The target is interleukin-1 from Didelphinae, possibly a single domain of the protein.

Target sequence: QFSLESIIHPSPRKIRDVHQHVFVLQERTLIAVPEDENVTPIILETVSILDESLEKGKGNALYLGIGEQNPHLCLCCVADEGQPTLKLEEKDIMDLPRTENAVKSYVFYHNQSSNNISTFESAAFPGWFICSSEEQRKPINITNDVGKNNISFFLDF

Starting minibinder sequence: MDLEKLIEEVAKYPRLDEKVAEKYQKELEEAVGGKVELLDVEDKFVFLLEMDDGDKYLIINKKKEEKQ

In silico complex, binder last:
């Protein structure tokens, strides 16, 4: 039987958007808020994936999770009434290889510039990227309007 | 062998049997200088490894089909 407790753990990453908002978890939604002493930002967890079925040339394929949470949560992209939508699902990131149909729904293509600016494109919905709003306390989601919504993030600042 | 090239070789291998998968596990451990986990998951072998920069990788490869 596949081991449920791997000794190799996901990479913890600090994340914030270009407006210096950090992410907090409110129920099952990530909300972008200004960092201050009363805010405990989430830690993003990443695992790189190599699978022949994934599109080549799109950057590094990753699973994304939320660290230090019980139950464990992973980011995924699904169609919600025909609309590509970012969701948090109760999944252990290290169990995703066992999940049927996880190849695209839980995969994001990560690209990082030399300035440490990252983007995350949905594998399930090409052209859709993780995004945040300039307005605080707005949900993190995915968008295909990259000129209008912020899709740029800093990791391990 | 260069770790990046080894990772590509493993990922592109047509289909693995257990013997080849265990061979690659050992080669990856030597190249990465650390622990590599090999998981046997239904129709796949999955290699879990940690890179020098702390990044974690899953290399997913299909199993060789069982003969009747």
């Amino acid at each position: 039987q596949f081991s449920l407790e791997s000794i190799i753990h996901p990479s913890p990453r600090k994340i914030r958007d270009v407006h210096q908002h950090v992410f907090v978890l409110q129920e099952r939604t990530l909300i972008a808020v200004p960092e201050d002493e009363n805010v405990t930002p989430i830690i993003l967890e990443t695992v790189s994936i190599l699978d022949e079925s994934l599109e080549k040339g799109k950057g590094n394929a990753l699973y994304l999770g939320i660290g230090e949470q019980n139950p464990h949560l992973c980011l995924c992209c699904v169609a919600d009434e025909g609309q590509p939508t970012l969701k948090l699902e109760e999944k252990d990131i290290m169990d995703l290889p066992r999940t049927e149909n996880a190849v695209k729904s839980y995969v994001f293509y990560h690209n990082q510039s030399s300035n440490n600016i990252s983007t995350f494109e949905s594998a399930a919905f090409p052209g859709w990227f993780i995004c945040s709003s300039e307005e605080q306390r707005k949900p993190i989601n995915i968008t295909n309007d990259v000129g209008k919504n912020n899709i740029s993030f800093f990791l391990d600042f | 062998m260069d770790l990046e090239k080894l990772i590509e070789e493993v990922a592109k291998y047509p289909r693995l049997d257990e013997k080849v998968a265990e061979k690659y596990q050992k080669e990856l451990e030597e190249a990465v200088g650390g622990k590599v986990e090999l998981l046997d998951v239904e129709d796949k072998f999955v290699f879990l490894l940690e890179m020098d920069d702390g990044d974690k990788y899953l290399i997913i490869n299909k199993k060789k089909e069982e003969k009747q």

Every structure and outcome described here is a computed prediction, and nothing rests on measurement.

The first variant, L58->A, gives a predicted gain in affinity over the starting design. Position 58 lies in the binder's third strand, whose backbone hydrogen-bonds to target S48 and L50. The leucine packs against target V47, Y63 and P97, while alanine retains only P97 and the backbone bonds. The binder shifts, giving up the contacts of its V41, K44 and V46, but its E37 forms a salt bridge with target R98, its L39 packs on that arginine and its L48 reaches target P97. The smaller side chain probably lets the paired strands settle more comfortably. This variant becomes the incumbent, the best design so far and the basis for further mutations.

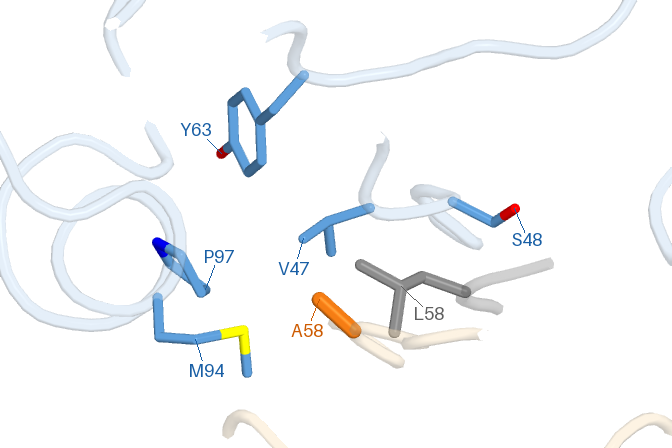
L58->A beside target V47, S48, Y63, M94 and P97, with the old side chain in gray, the new one in orange and target residues in blue. Here and below, any dashes link polar atoms that lie close in one sampled model; only those that persist from model to model count as bonds in the text.

Next to the incumbent, the K44->R variant is predicted to bind worse. In the binder's second strand, the lysine only grazes target N101 and A102, whereas arginine hydrogen-bonds to the backbone of target T99. The accompanying shift brings binder E42 close to the like-charged target E100 and parts binder L48 from target R98. These costs may outweigh the new bond.

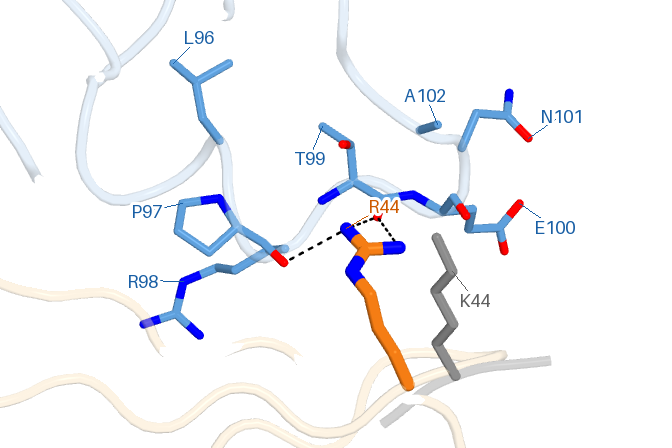
K44->R with the target segment from L96 to A102.

Together, E8->D, L48->A and K56->I are expected to make the binder less potent. Position 8, in the first helix, has no steady target contact with either residue. L48, in the second strand, covers target M94, P97 and R98, but alanine merely brushes target I8. In the third strand, K56 forms a salt bridge with target E45 and packs on V47 and M94; isoleucine turns to target I8, H9 and P10. The shifted binder regains contacts through V41, K44 and V46, yet these may not repay the lost hydrophobic cover and salt bridge.

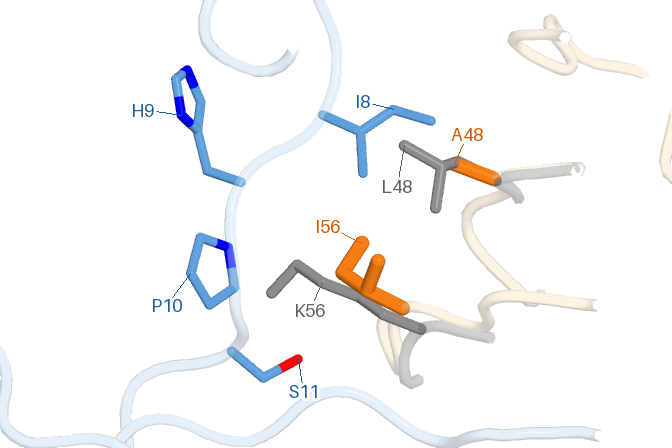
K56->I and L48->A near target I8, H9, P10 and S11, with the old binder laid onto the new pose.

Combining E8->Q, E37->K and A58->G lowers predicted binding sharply, and no reliable complex emerges. Position 8 has no steady contact to lose. In the first strand, however, lysine puts a positive charge where E37 pairs with target R98, and glycine removes the methyl group against target P97 while making the pairing strand more flexible. Either could be responsible.

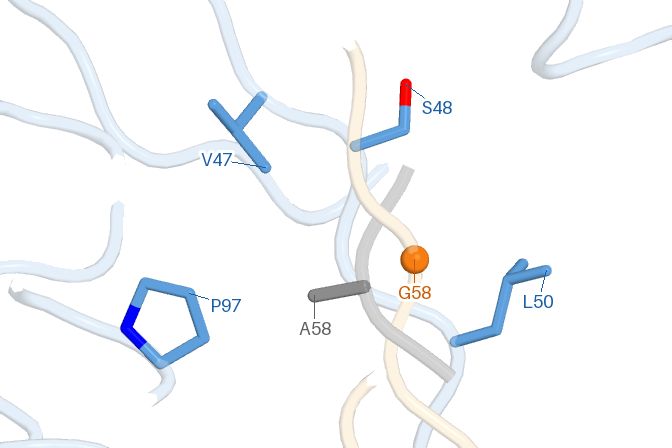
A58->G near target V47, S48, L50 and P97, with the variant laid onto the incumbent's pose.

The pair I7->L and L48->D is a large predicted regression, again without a dependable pose. Binder I7, in the first helix, only skims target L50, and leucine is a conservative replacement. Aspartate at 48 is the likelier cause, since a charge set against target M94 and P97 would have to shed water with little in return.

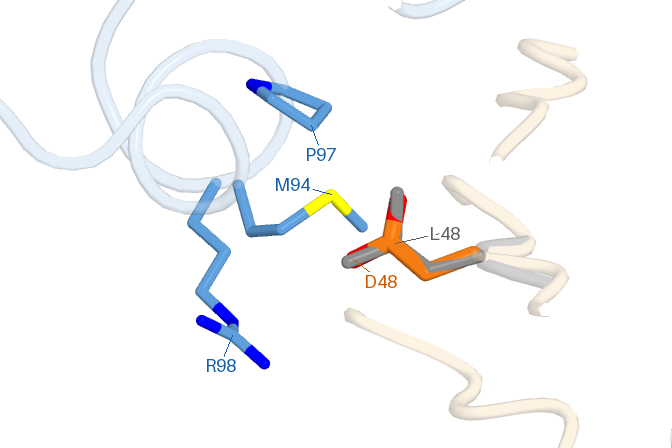
L48->D near target M94, P97 and R98, with the variant laid onto the incumbent's pose.

The variant carrying K44->R, L48->F and K56->V shows a predicted gain in affinity. R44 again bonds to the backbone of target T99, and now also packs on target R98 and E100. The phenylalanine ring spans target I8, M94 and P97, a nonpolar patch suited to a broad side chain. V56 gives up the lysine's salt bridge but packs on target I8 and P10, and its backbone bonds to target S11 as well as S48. As the pose shifts, binder I7 meets target L50, binder V46 meets target P97, and binder E37 trades target R98 for a hydrogen bond to S6. Since K44->R alone does worse, the benefit seems to require one or both of its companions. All three mutations pass into the new incumbent.

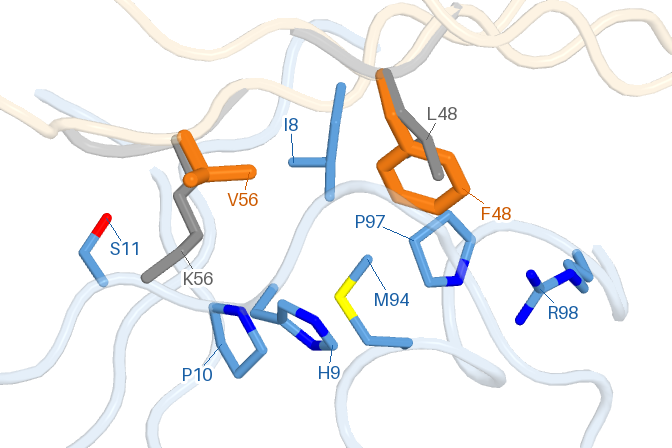
K56->V and L48->F among target I8, H9, P10, S11, M94, P97 and R98, with the old binder laid onto the new pose.

With Q25->R, E50->R and N61->R, the binder is predicted to hold the target about as well as the incumbent does. Position 25, in the second helix, stays clear of the target. In the second strand, E50 hardly reaches target I8, while arginine donates a hydrogen bond to the backbone of target H9. R61, in the third strand, just grazes target E52, and binder E37 loses its bond to target S6. Gains and losses may cancel, and the incumbent stands.

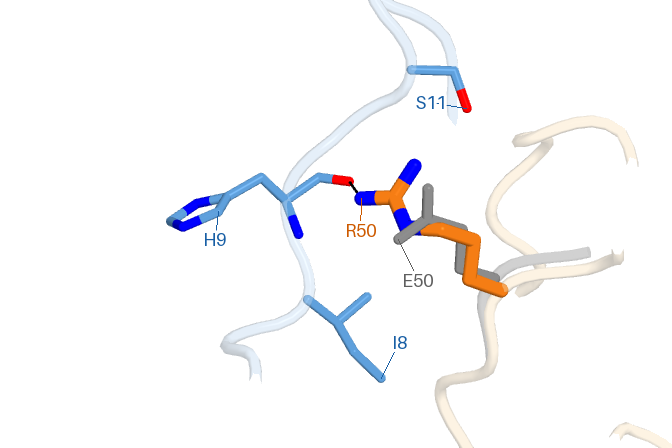
E50->R beside target I8, H9 and S11.

G54->L, V56->Y and K62->L, all in the third strand, are expected to leave the binder far less potent, and its placement becomes uncertain. The backbones of G54 and V56 both bond to target S11, so bulky replacements may crowd this close approach. K62 has no steady target contact, although its replacement cannot be cleared of blame.

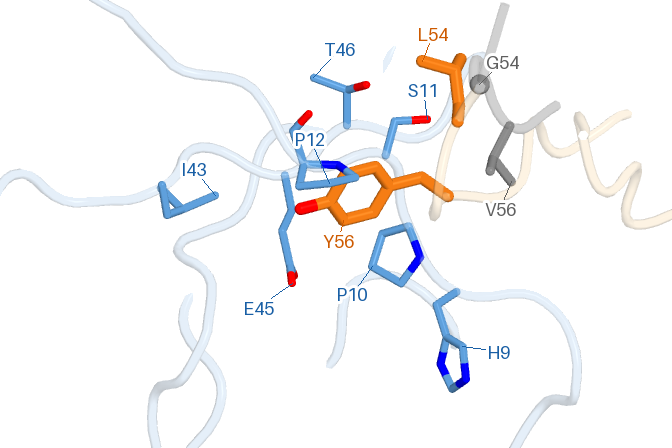
V56->Y and G54->L near target H9 to P12, I43, E45 and T46, with the variant laid onto the incumbent's pose.

On its own, N61->R lowers predicted binding. The asparagine has no steady partner, and the arginine comes only fleetingly near target E52, without a salt bridge. The contacts do not explain the loss, but it suggests that this mutation may have masked a benefit in the earlier triple-arginine variant.

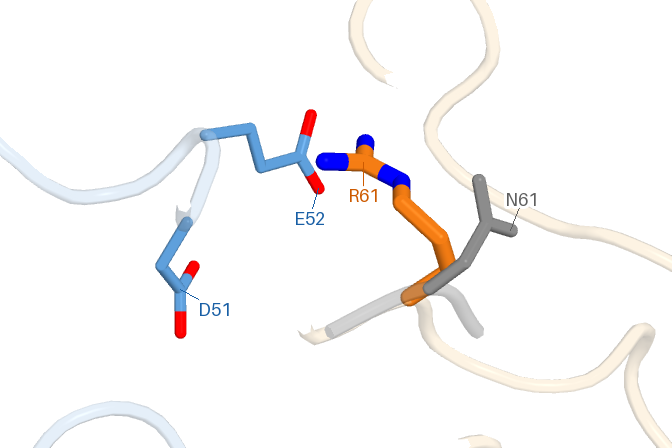
N61->R near target D51 and E52.

The set E37->D, F48->G and A58->L marks a steep predicted decline from the incumbent, with no trustworthy pose. Aspartate may be too short to follow E37 along target S6, I7 and I8. Glycine strips away the ring covering target I8, M94 and P97, and leucine restores the bulk whose removal helped at the outset. Each is a plausible contributor.

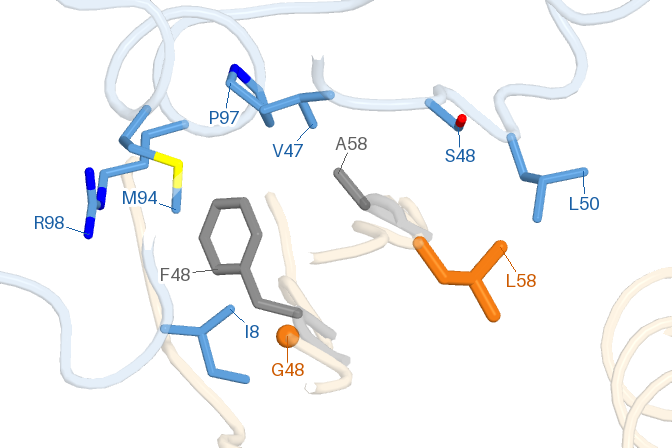
A58->L and F48->G near target I8, V47, S48, L50, M94, P97 and R98, with the variant laid onto the incumbent's pose.

The single mutation V56->Q brings a large loss of predicted affinity. Glutamine packs on target M94, but the valine's contacts with target I8 and P10 disappear, along with the backbone bonds to S11 and S48. The binder shifts, and its E37 lets go of target S6. Valine favors strand geometry and offers a compact nonpolar surface, so it probably secures both the packing and the backbone pairing. Glutamine also lacks the charge that let the original lysine pair with target E45.

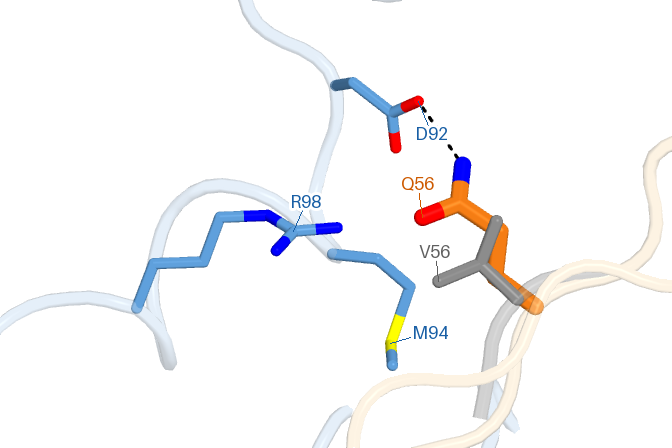
V56->Q near target D92, M94 and R98, with the old binder laid onto the new pose.

Compared with the incumbent, the variant with E37->R and A58->G is predicted to bind far worse, and it finds no convincing position on the target. Arginine may disrupt the glutamate's bonds along target S6 to I8 and repel target R98, while glycine may loosen the pairing strand. As before, charge reversal at 37 comes with glycine at 58, so their effects cannot be separated.

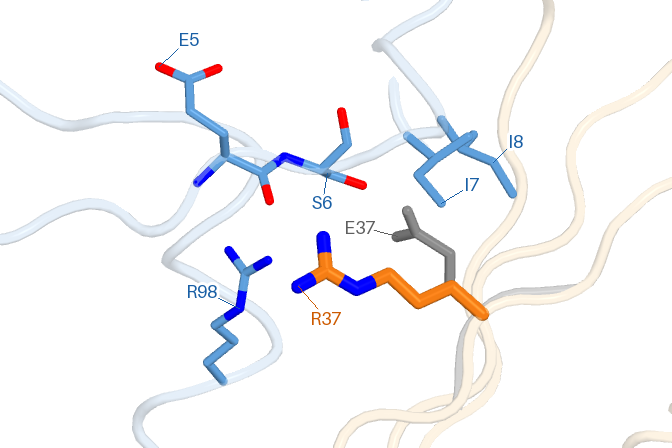
E37->R near target E5, S6, I7, I8 and R98, with the variant laid onto the incumbent's pose.

A11->L, L39->K and F48->S are expected to render the binder much less potent. L11, in the first helix, packs on target L50, which the alanine only brushes. In the first strand, lysine loses the leucine's contact with target R98, whose charge it shares. Serine at 48 scarcely reaches target I8 and abandons M94 and P97. In the shifted pose, binder R44 gains target N101 and binder E37 loses target S6. The uncovered nonpolar patch is a likely cause, in keeping with the other variants that shrink position 48.

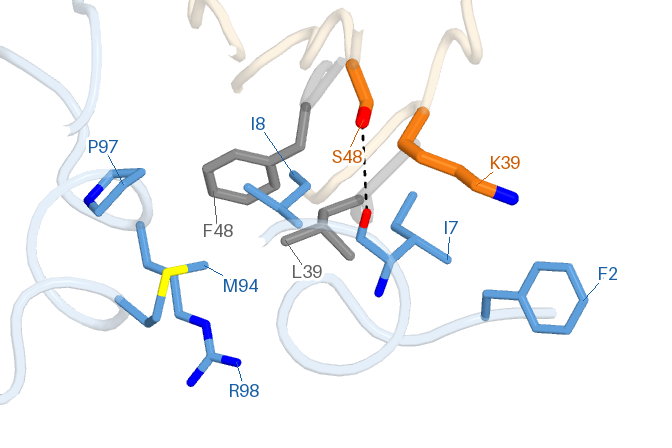
F48->S and L39->K near target F2, I7, I8, M94, P97 and R98.

Here A58->Y with K62->L reduces predicted binding severely, leaving the pose unresolved. If leucine is already too bulky at 58, tyrosine could push the binder's strand away from target S48 and L50. However, K62->L also appears in an earlier variant with a large loss, so it may contribute despite the lysine's lack of steady contacts.

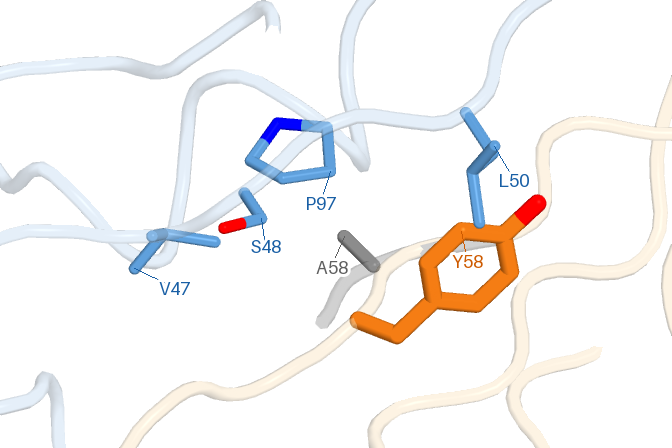
A58->Y near target V47, S48, L50 and P97, with the variant laid onto the incumbent's pose.

The pairing of L39->A with E50->R is a predicted improvement on the incumbent. Alanine still packs on target R98, and R50 again replaces a marginal contact with a hydrogen bond to the backbone of target H9. Binder E37 leaves target S6 and recovers its salt bridge with R98, which binder F48 now also touches. Trimming position 39 may give that target arginine room to lie between these partners, though neither mutation is tested alone. Both are carried forward in the new incumbent.

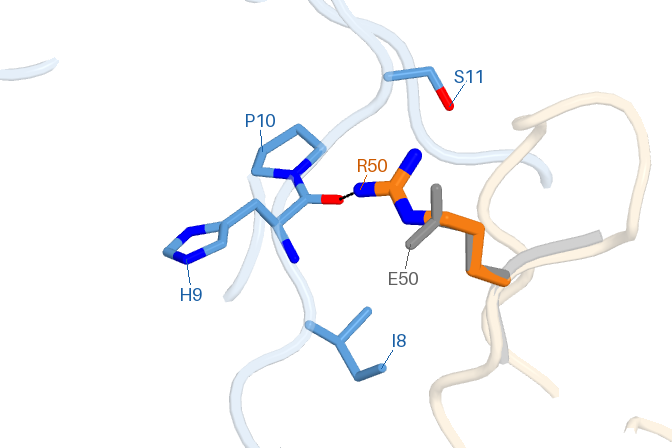
E50->R beside target I8, H9, P10 and S11.

The variant with R50->K and A58->P suffers a heavy predicted loss of affinity and yields no credible complex. Lysine keeps the charge at 50 but may not reproduce the arginine's bond to target H9. Proline is the stronger suspect: it has no backbone amide hydrogen and distorts strands, yet sits exactly where the binder pairs with target S48 and L50.

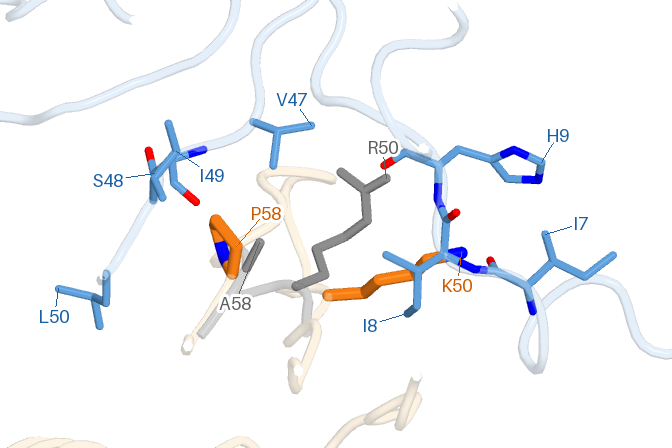
A58->P and R50->K near target I7 to H9 and V47 to L50, with the variant laid onto the incumbent's pose.

Against the incumbent, the variant with I7->E, K26->R and K35->E is predicted to bind much more weakly, with no well-defined pose. Binder I7 lightly touches target L50, K26 in the second helix has no steady contact, and the loop residue K35 skims target E5, S6 and I8. Such slight contacts explain little. Glutamate at 35 might repel target E5, and glutamate at 7 might disturb the binder's own packing.

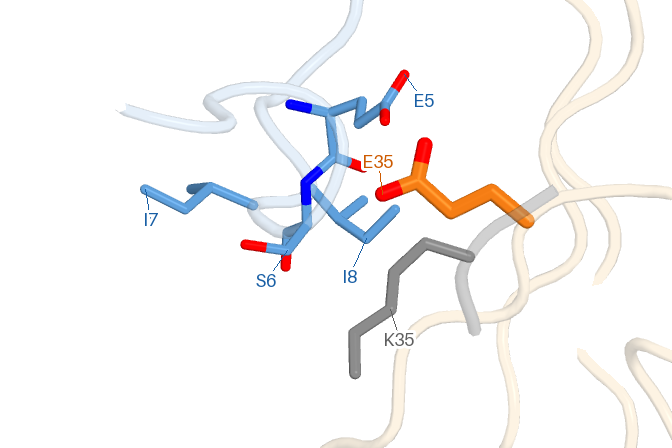
K35->E near target E5, S6, I7 and I8, with the variant laid onto the incumbent's pose.

The best design overall carries L39->A, K44->R, L48->F, E50->R, K56->V and L58->A. It is predicted to bind far better than the starting design, and its interface is modelled with confidence.

Final sequence: MDLEKLIEEVAKYPRLDEKVAEKYQKELEEAVGGKVELADVEDRFVFFLRMDDGDVYAIINKKKEEKQ

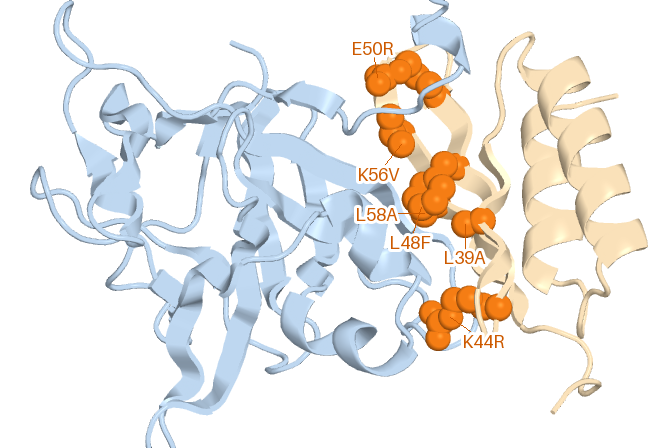
The whole final complex, with the target in pale blue, the binder in pale orange and the side chains that differ from the start as orange spheres.

The predictions favor a binder that lays a strand along target S48 to L50, paired through the backbones of binder positions 56, 58 and 60. Compact side chains suit this strand, with valine at 56 against target I8 and P10 and alanine at 58 against target P97. Binder Y57 and I59 cover target L50, while G54 and D55 add hydrogen bonds to target S11 and S48. Bulk is better placed at binder position 48, where phenylalanine spans target I8, M94, P97 and R98.

Around this core, the favored design surrounds target R98 with an acidic partner, binder E37, and small nonpolar residues at 39 and 41, while binder V46 rests on target P97. Arginines at 44 and 50 reach the target backbone at P97 and H9, although both succeed only in combination with other mutations.

The clearest things to avoid are leucine at 58, glutamine at 56 and arginine at 61, each disfavored in a single-residue comparison. Combined mutations also argue, less directly, against small or charged residues at 48, positive charge at 37 or 39, bulk at 54 or 56, and glycine, proline or tyrosine at 58.